Side-chain swaps in a minibinder against bacterial GlcNAc-PI de-N-acetylase

An arginine on a helix of bacterial GlcNAc-PI de-N-acetylase was the landmark of this site. The starting design, an 85-residue minibinder, rested a tryptophan against it and also reached it with a backbone hydrogen bond. All structures and binding effects described here were predicted by computation, and none was measured.

Target sequence: MKKSVLAIGGHPDDMEQFAGGTLLLLKQAGYAVTIAALTDGACGSKTETAEEIVAIRLEEAQKAAEKIGAKYINLGIRDGSIEYSLENVRKIAGLIRDVNPQIIITHPSKEDYMTDHWHTGALVNWAIPEAGHKNFDADTDVPSITPQPYLYHTDPQSLVGSAGQIVQVNTIVDISDVIEQKLATFATHESQMGFLAHRKKGNAVEKTRRWAITRGEQVRVEYGEGFNQELLAEYPRRNILIEMLPGRVYTI

Starting binder: MRKFNLLLIIWHPDGKFRVRIFPNVTIEKAIEKLREIGKELGDPEIEEFLEEVIEELKKNKRKRAYFDFMLPDGADIEVSFVGVS

Co-folded model of the target and the binder:
Amino acid sequence: MKKSVLAIGGHPDDMEQFAGGTLLLLKQAGYAVTIAALTDGACGSKTETAEEIVAIRLEEAQKAAEKIGAKYINLGIRDGSIEYSLENVRKIAGLIRDVNPQIIITHPSKEDYMTDHWHTGALVNWAIPEAGHKNFDADTDVPSITPQPYLYHTDPQSLVGSAGQIVQVNTIVDISDVIEQKLATFATHESQMGFLAHRKKGNAVEKTRRWAITRGEQVRVEYGEGFNQELLAEYPRRNILIEMLPGRVYTI
Amino acid sequence: MRKFNLLLIIWHPDGKFRVRIFPNVTIEKAIEKLREIGKELGDPEIEEFLEEVIEELKKNKRKRAYFDFMLPDGADIEVSFVGVS
Repeated sequence: MKKSVLAIGGHPDDMEQFAGGTLLLLKQAGYAVTIAALTDGACGSKTETAEEIVAIRLEEAQKAAEKIGAKYINLGIRDGSIEYSLENVRKIAGLIRDVNPQIIITHPSKEDYMTDHWHTGALVNWAIPEAGHKNFDADTDVPSITPQPYLYHTDPQSLVGSAGQIVQVNTIVDISDVIEQKLATFATHESQMGFLAHRKKGNAVEKTRRWAITRGEQVRVEYGEGFNQELLAEYPRRNILIEMLPGRVYTI
Repeated sequence: MRKFNLLLIIWHPDGKFRVRIFPNVTIEKAIEKLREIGKELGDPEIEEFLEEVIEELKKNKRKRAYFDFMLPDGADIEVSFVGVS
């Protein structure tokens, strides 16, 4: 069993928000954790220049990864420019070869109403088999990897799919022991925690807690994180999270 | 004529939620639906929040927008709209 885990988000902060509890638990279980973001997050500011906010978000992402004990990698795609393209697949396949993970965690490849999330999920779905093809020209000198990683898609934002449906998940991880650590890690992305003072805007951290309550209730734990294991085509079908996190994972 | 996909998610303090979706609606229809839902919920703070959303919808002609409002007891209402024409 490989001792490496890779989480791939569209923007800095995504994997901490959607999978931070599971990543904390995997690190505590002795796995090497890598968090990657495809984009530089340049669109994530109303007042800073692109260069200013990219630097701020890089620092925040590095601090958040440190709180988990994870490595952080940014692929540097300009925010708003995620394309379903061979160039991006080569970059992601290269990252996958460099990390050589047991599992990959990413966004849904559909069923998320945020475009960048499901573009990321779709790109990762394409890149994983290519990381194992020795003749595929990935963006790395590292040879193709085997066996192929297991793939888990996180919940979409607000647990609701692109057509307004409640998303069904096939895996729930009990994150009750680490919920506060997860939320503190996500909150490290301070530039993304802004409030509209005159609108009584909701709190992104408390919404994230709410999602965990909802998923935890499905399996009678206080807090859960929901995932859909990718089972299509030639993907490995064993729910390996059960073995990696004994006593914390529910198949549904 | 401007059209929207309007999505509302209404969270209860216990973590249960409901989804309301109104695809391809005019601005006038979206406003009508927001006000109807505000009256159904019957909370003055939520009604005030939804009127703020309506004012933003009137100003923001071709943008995506997302708003949320959390009551002290943990109840929350999310509103998303995306222009489709």

That arginine was target R210, and the tryptophan was binder W11. Each mutant was made from the best design so far and compared with it, and every swap was in the binder.

1. F17G/D68W scored below the starting design. Binder F17, on strand 2, had covered target V160 and I166, while D68, on strand 3, had hydrogen-bonded to target G202 and formed a salt bridge with K207. The mutant could not be placed reliably. Stripping away a hydrophobic ring or replacing a paired charge with bulk could each have been responsible.

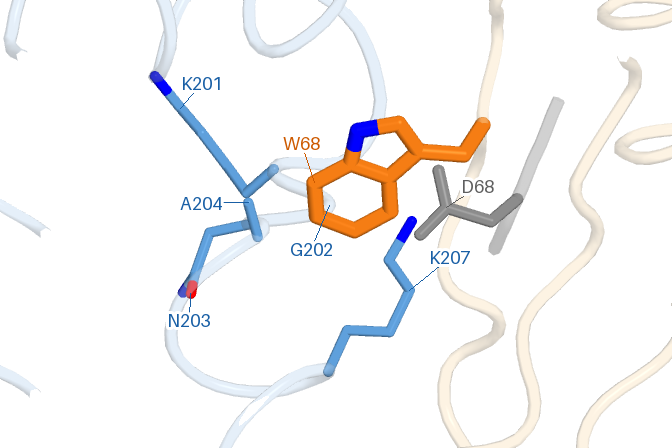
D68W near target G202 and K207, with the old side chain in gray, the new one in orange and target residues in blue. Each close-up shows one of several predicted models, with close polar atoms joined by dashes; the text counts only contacts that most of the models share.

2. E78S also came in below the start. The glutamate on strand 4 had hydrogen-bonded to target S158, and with serine no dependable binding arrangement was predicted. The shorter side chain probably could not span the gap.

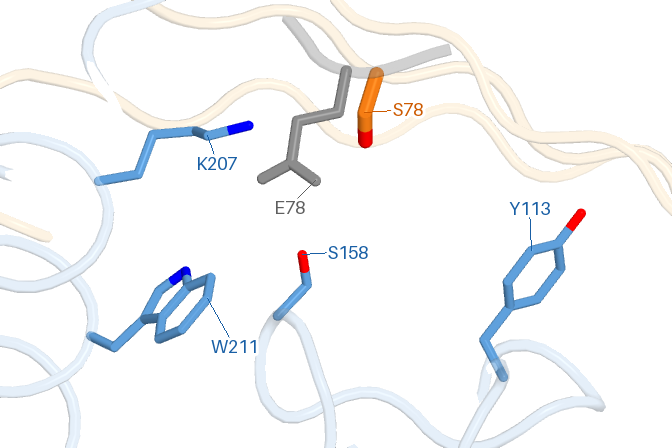
E78S with target Y113, S158, K207 and W211.

3. I21V/A75D scored far above the start, and both swaps were carried forward. On strand 2, I21 had only grazed target A163 and G164, whereas the smaller valine settled against G164. Position 75, on strand 4, just brushed target R210 before and after. Elsewhere, binder W11 gained a backbone hydrogen bond to R210, binder P13 packed against the same arginine, and binder V82 met target Y113. The sheet may have seated more closely, but neither swap could be credited alone.

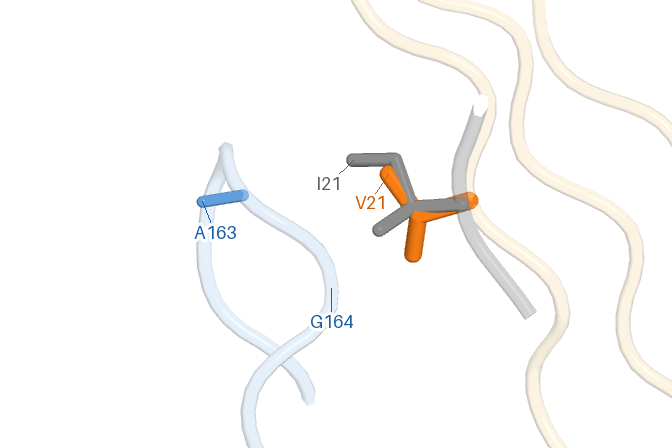
I21V beside target A163 and G164.

4. R64Y scored far above the best design so far and was kept. The arginine on strand 3 had made a hydrogen bond to target T115. Tyrosine instead lay against target Y113, M114 and T115, and binder N5 gained a hydrogen bond to the backbone of target S162. A flat ring probably suited this aromatic and methionine surface better than a flexible, charged chain.

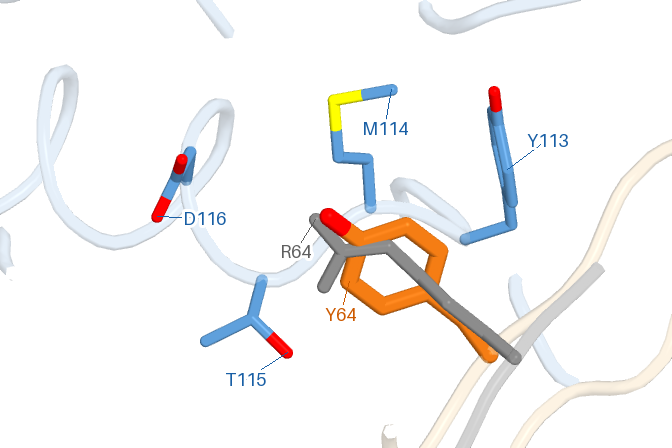
R64Y with target Y113, M114, T115 and D116.

5. With N5T, the mutant fell below the best design so far. Threonine on strand 1 lost the hydrogen bond to the backbone of target S162, perhaps because its hydroxyl had less reach than the asparagine amide. Binder L7 also left target G164, binder V82 left S162, and binder E52 lost its salt bridge with target R199.

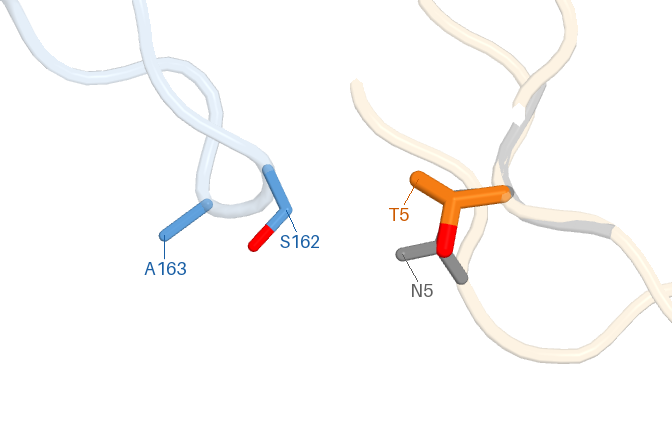
N5T next to target S162 and A163.

6. G15M scored far below the best design so far. The backbone of this strand 2 glycine had hydrogen-bonded to target T214, and the methionine version found no convincing position on the target. Such a close approach to the helix likely left little room for a long side chain.

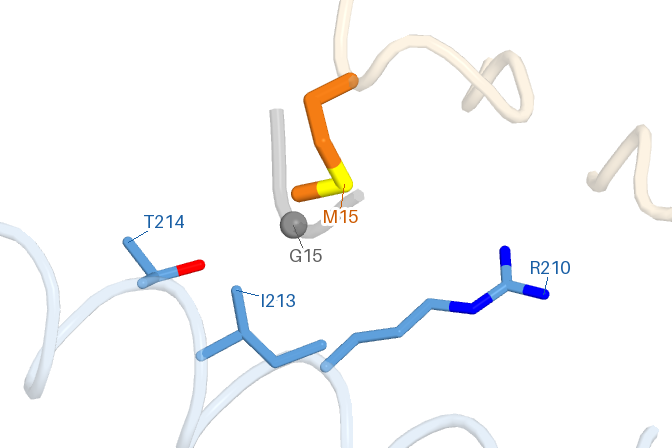
G15M laid onto the earlier design's pose, with target R210, I213 and T214.

7. F49W/D76E landed far below the best design so far. On helix 2, F49 had hardly reached target R199, and the tryptophan packed against target H198. On strand 4, D76 had rested on target K207, while the longer glutamate formed salt bridges with both K207 and R210. However, binder W11 lost its backbone hydrogen bond to R210, binder P13 lost its packing there, and binder E52 parted from target R199. Those losses may have outweighed the new pairs, though this mutant could not separate the two swaps.

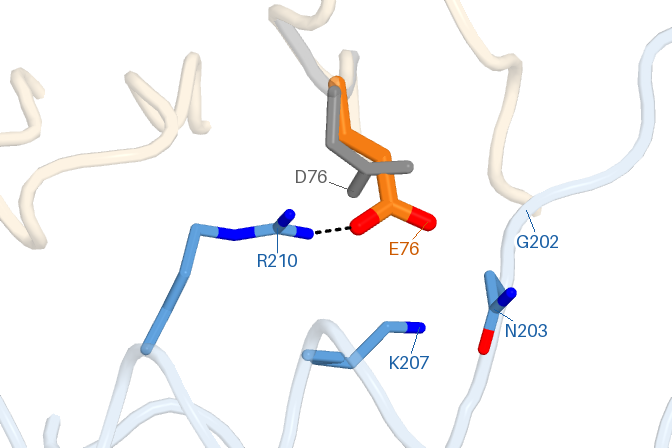
D76E among target G202, N203, K207 and R210.

8. E52W scored above the best design so far and was carried forward. The helix 2 glutamate gave up its salt bridge with target R199, and the tryptophan lay against A197 and H198 in the same target loop. Binder D68 gained a backbone-to-backbone hydrogen bond with H198, while binder R62 and Y66 reached target C43 and L196, respectively. The broad ring plausibly helped hold the loop alongside strand 3.

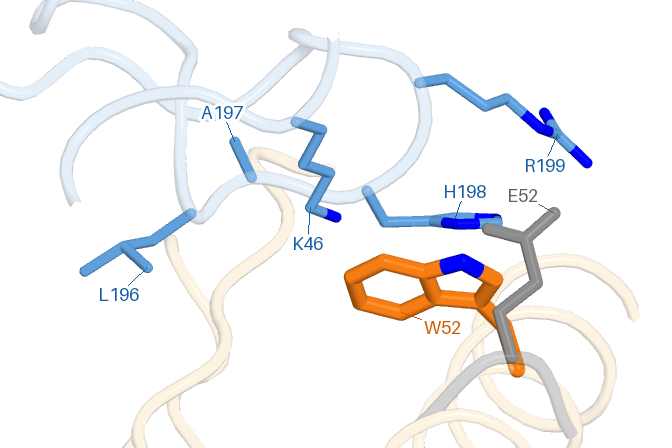
E52W with target K46, L196, A197, H198 and R199.

9. F49I scored below the design that now carried W52. There, binder F49 had packed against target H198, but isoleucine only skimmed target K200. Binder D68 and M70 lost their backbone pairing with target H198 and K201, and new salt bridges elsewhere did not compensate. The phenyl ring appeared to support the loop in a way that a shorter, branched side chain could not.

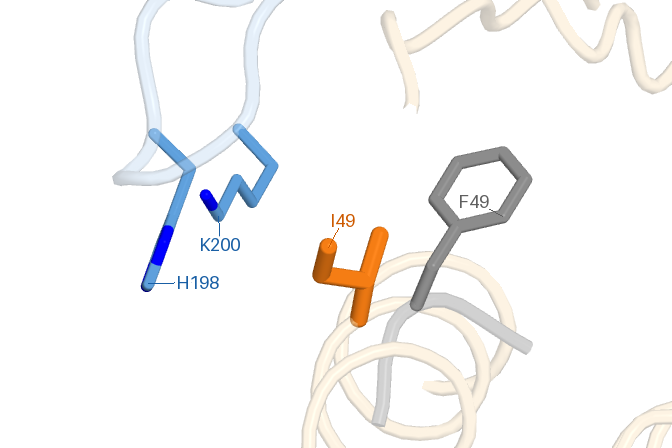
F49I near target H198 and K200.

10. A65T put the mutant below the best design so far. The strand 3 alanine had made only glancing contact with target Y113, and threonine made no lasting contact with the target. Binder V19, E48 and F49 lost their contacts with target G164, R199 and H198, respectively. The local contacts did not explain these wider changes.

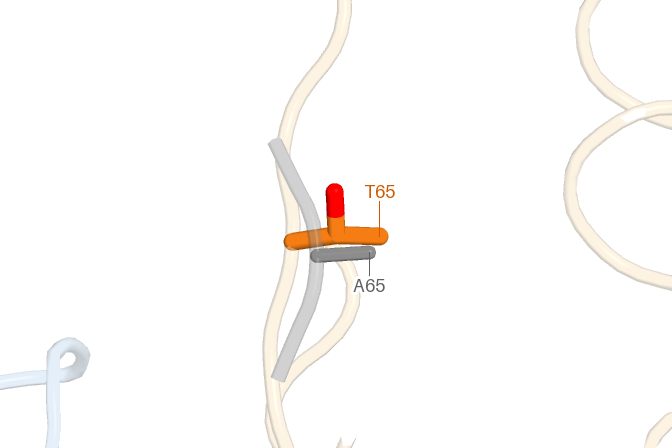
A65T, with no target residue close enough to be drawn.

11. W52R/V82F scored below the best design so far. Arginine on helix 2 gave up the tryptophan's packing against target A197 and H198 and merely brushed the histidine. Phenylalanine on strand 4 kept the valine's contacts with target Y113 and S162 and added G161. Salt bridges from binder E48 and E56 to target R199 and K46 disappeared. Trading a ring for a positive charge beside a basic loop seemed the likelier cause, but neither swap was tested alone.

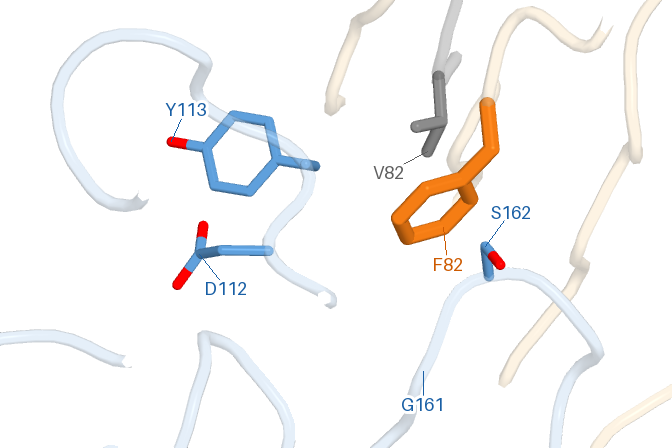
V82F with target D112, Y113, G161 and S162.

12. G74E dropped far below the best design so far. This strand 4 position kept its backbone hydrogen bond to target R210, and the added acid formed no salt bridge with it. Some packing appeared elsewhere, but binder E48, F49 and R62 lost contacts with target R199, H198 and C43. Glycine may have allowed a backbone shape that glutamate could not easily adopt.

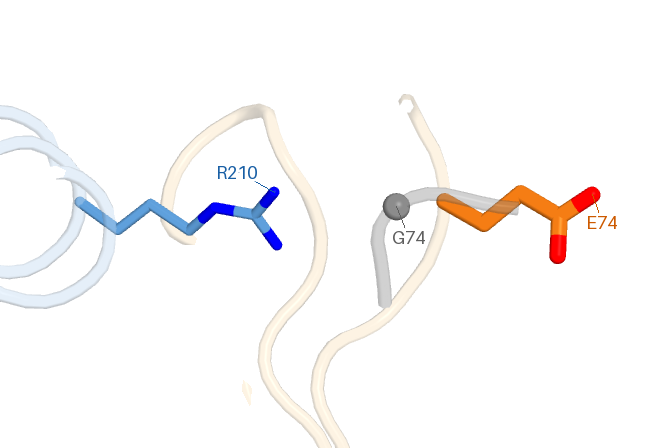
G74E beside target R210.

13. N5K scored far below the best design so far. Like threonine, lysine lost the hydrogen bond to the backbone of target S162. Binder L7, Y64 and Y66 also lost packing against target G164, Y113 and Q157. Since both a shorter and a longer residue fared worse, the amide's particular geometry probably mattered more than reach alone.

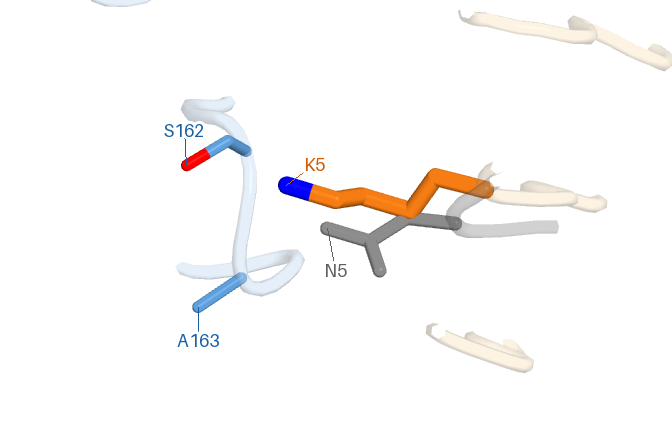
N5K next to target S162 and A163.

14. V82N came out below the best design so far. Asparagine kept the valine's packing against target Y113 and S162 and added a hydrogen bond to the S162 backbone, while binder V19 lost contact with target G164. The new bond may not have repaid the cost of removing water from an amide.

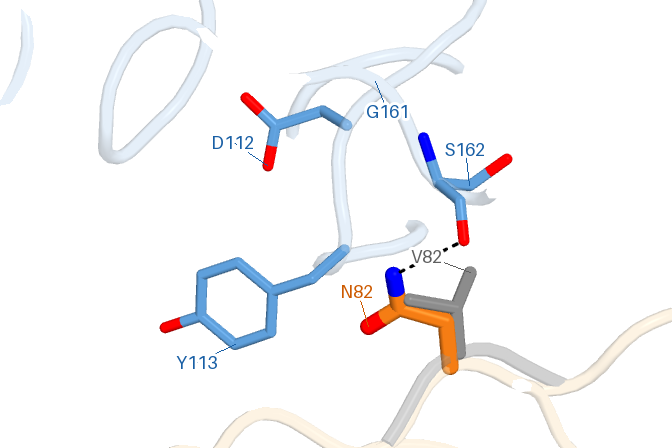
V82N with target D112, Y113, G161 and S162.

15. D76E alone scored about level with the best design so far and was not kept. Either acid rested against target K207, although binder D68 lost its packing on that lysine and binder E56 lost its salt bridge with target K46. This pointed toward F49W as the trouble in mutant 7, but only tentatively, because that mutant lacked W52 and its E76 made different contacts.

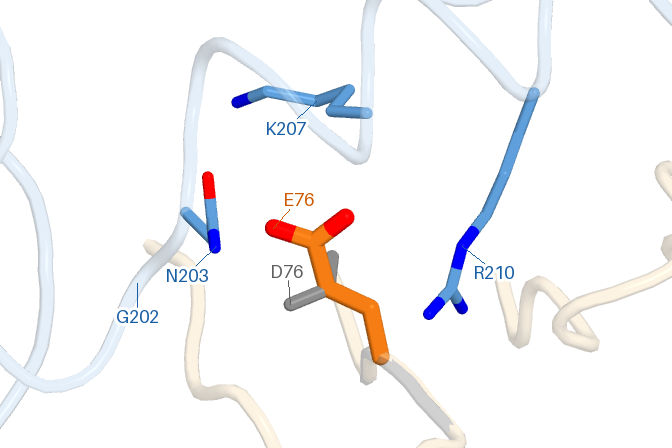
D76E as a single swap, with target G202, N203, K207 and R210.

The best design overall was mutant 8, carrying I21V/E52W/R64Y/A75D. It scored far above the start, and its interface was predicted with confidence.

Final binder: MRKFNLLLIIWHPDGKFRVRVFPNVTIEKAIEKLREIGKELGDPEIEEFLEWVIEELKKNKRKYAYFDFMLPDGDDIEVSFVGVS

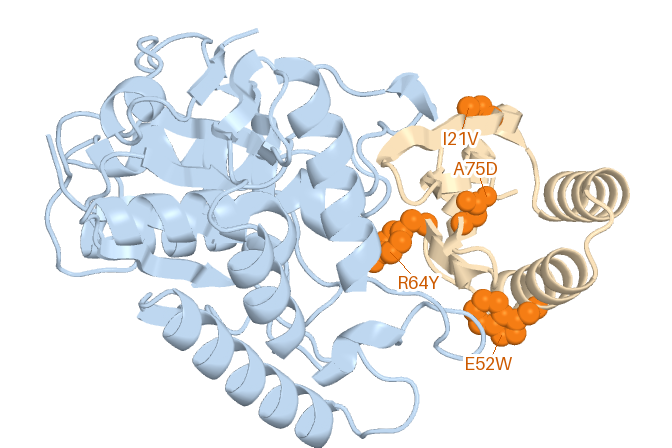
The whole final complex, with the target in pale blue, the binder in pale orange and the side chains that differ from the start as orange spheres.

Against the target helix bearing R210, the predictions favored a close backbone approach, with glycine at binder positions 15 and 74 and with W11 and P13 packed against the arginine. Binder F17 covered target V160 and I166, and binder D68 paired with target K207. The target's loops were best served by aromatic rings: tyrosine at binder position 64 against Y113 to T115, and tryptophan at 52 with phenylalanine at 49 around H198. Beside them, binder D68 and M70 paired with the loop's backbone.

The predictions also favored asparagine at binder position 5 for target S162, glutamate at 78 for target S158, a nonpolar valine at 82, and V21 together with D75. They argued against long side chains at the two glycines, threonine at 65, an amide at 82, and extra salt bridges gained at the expense of ring packing or backbone hydrogen bonds.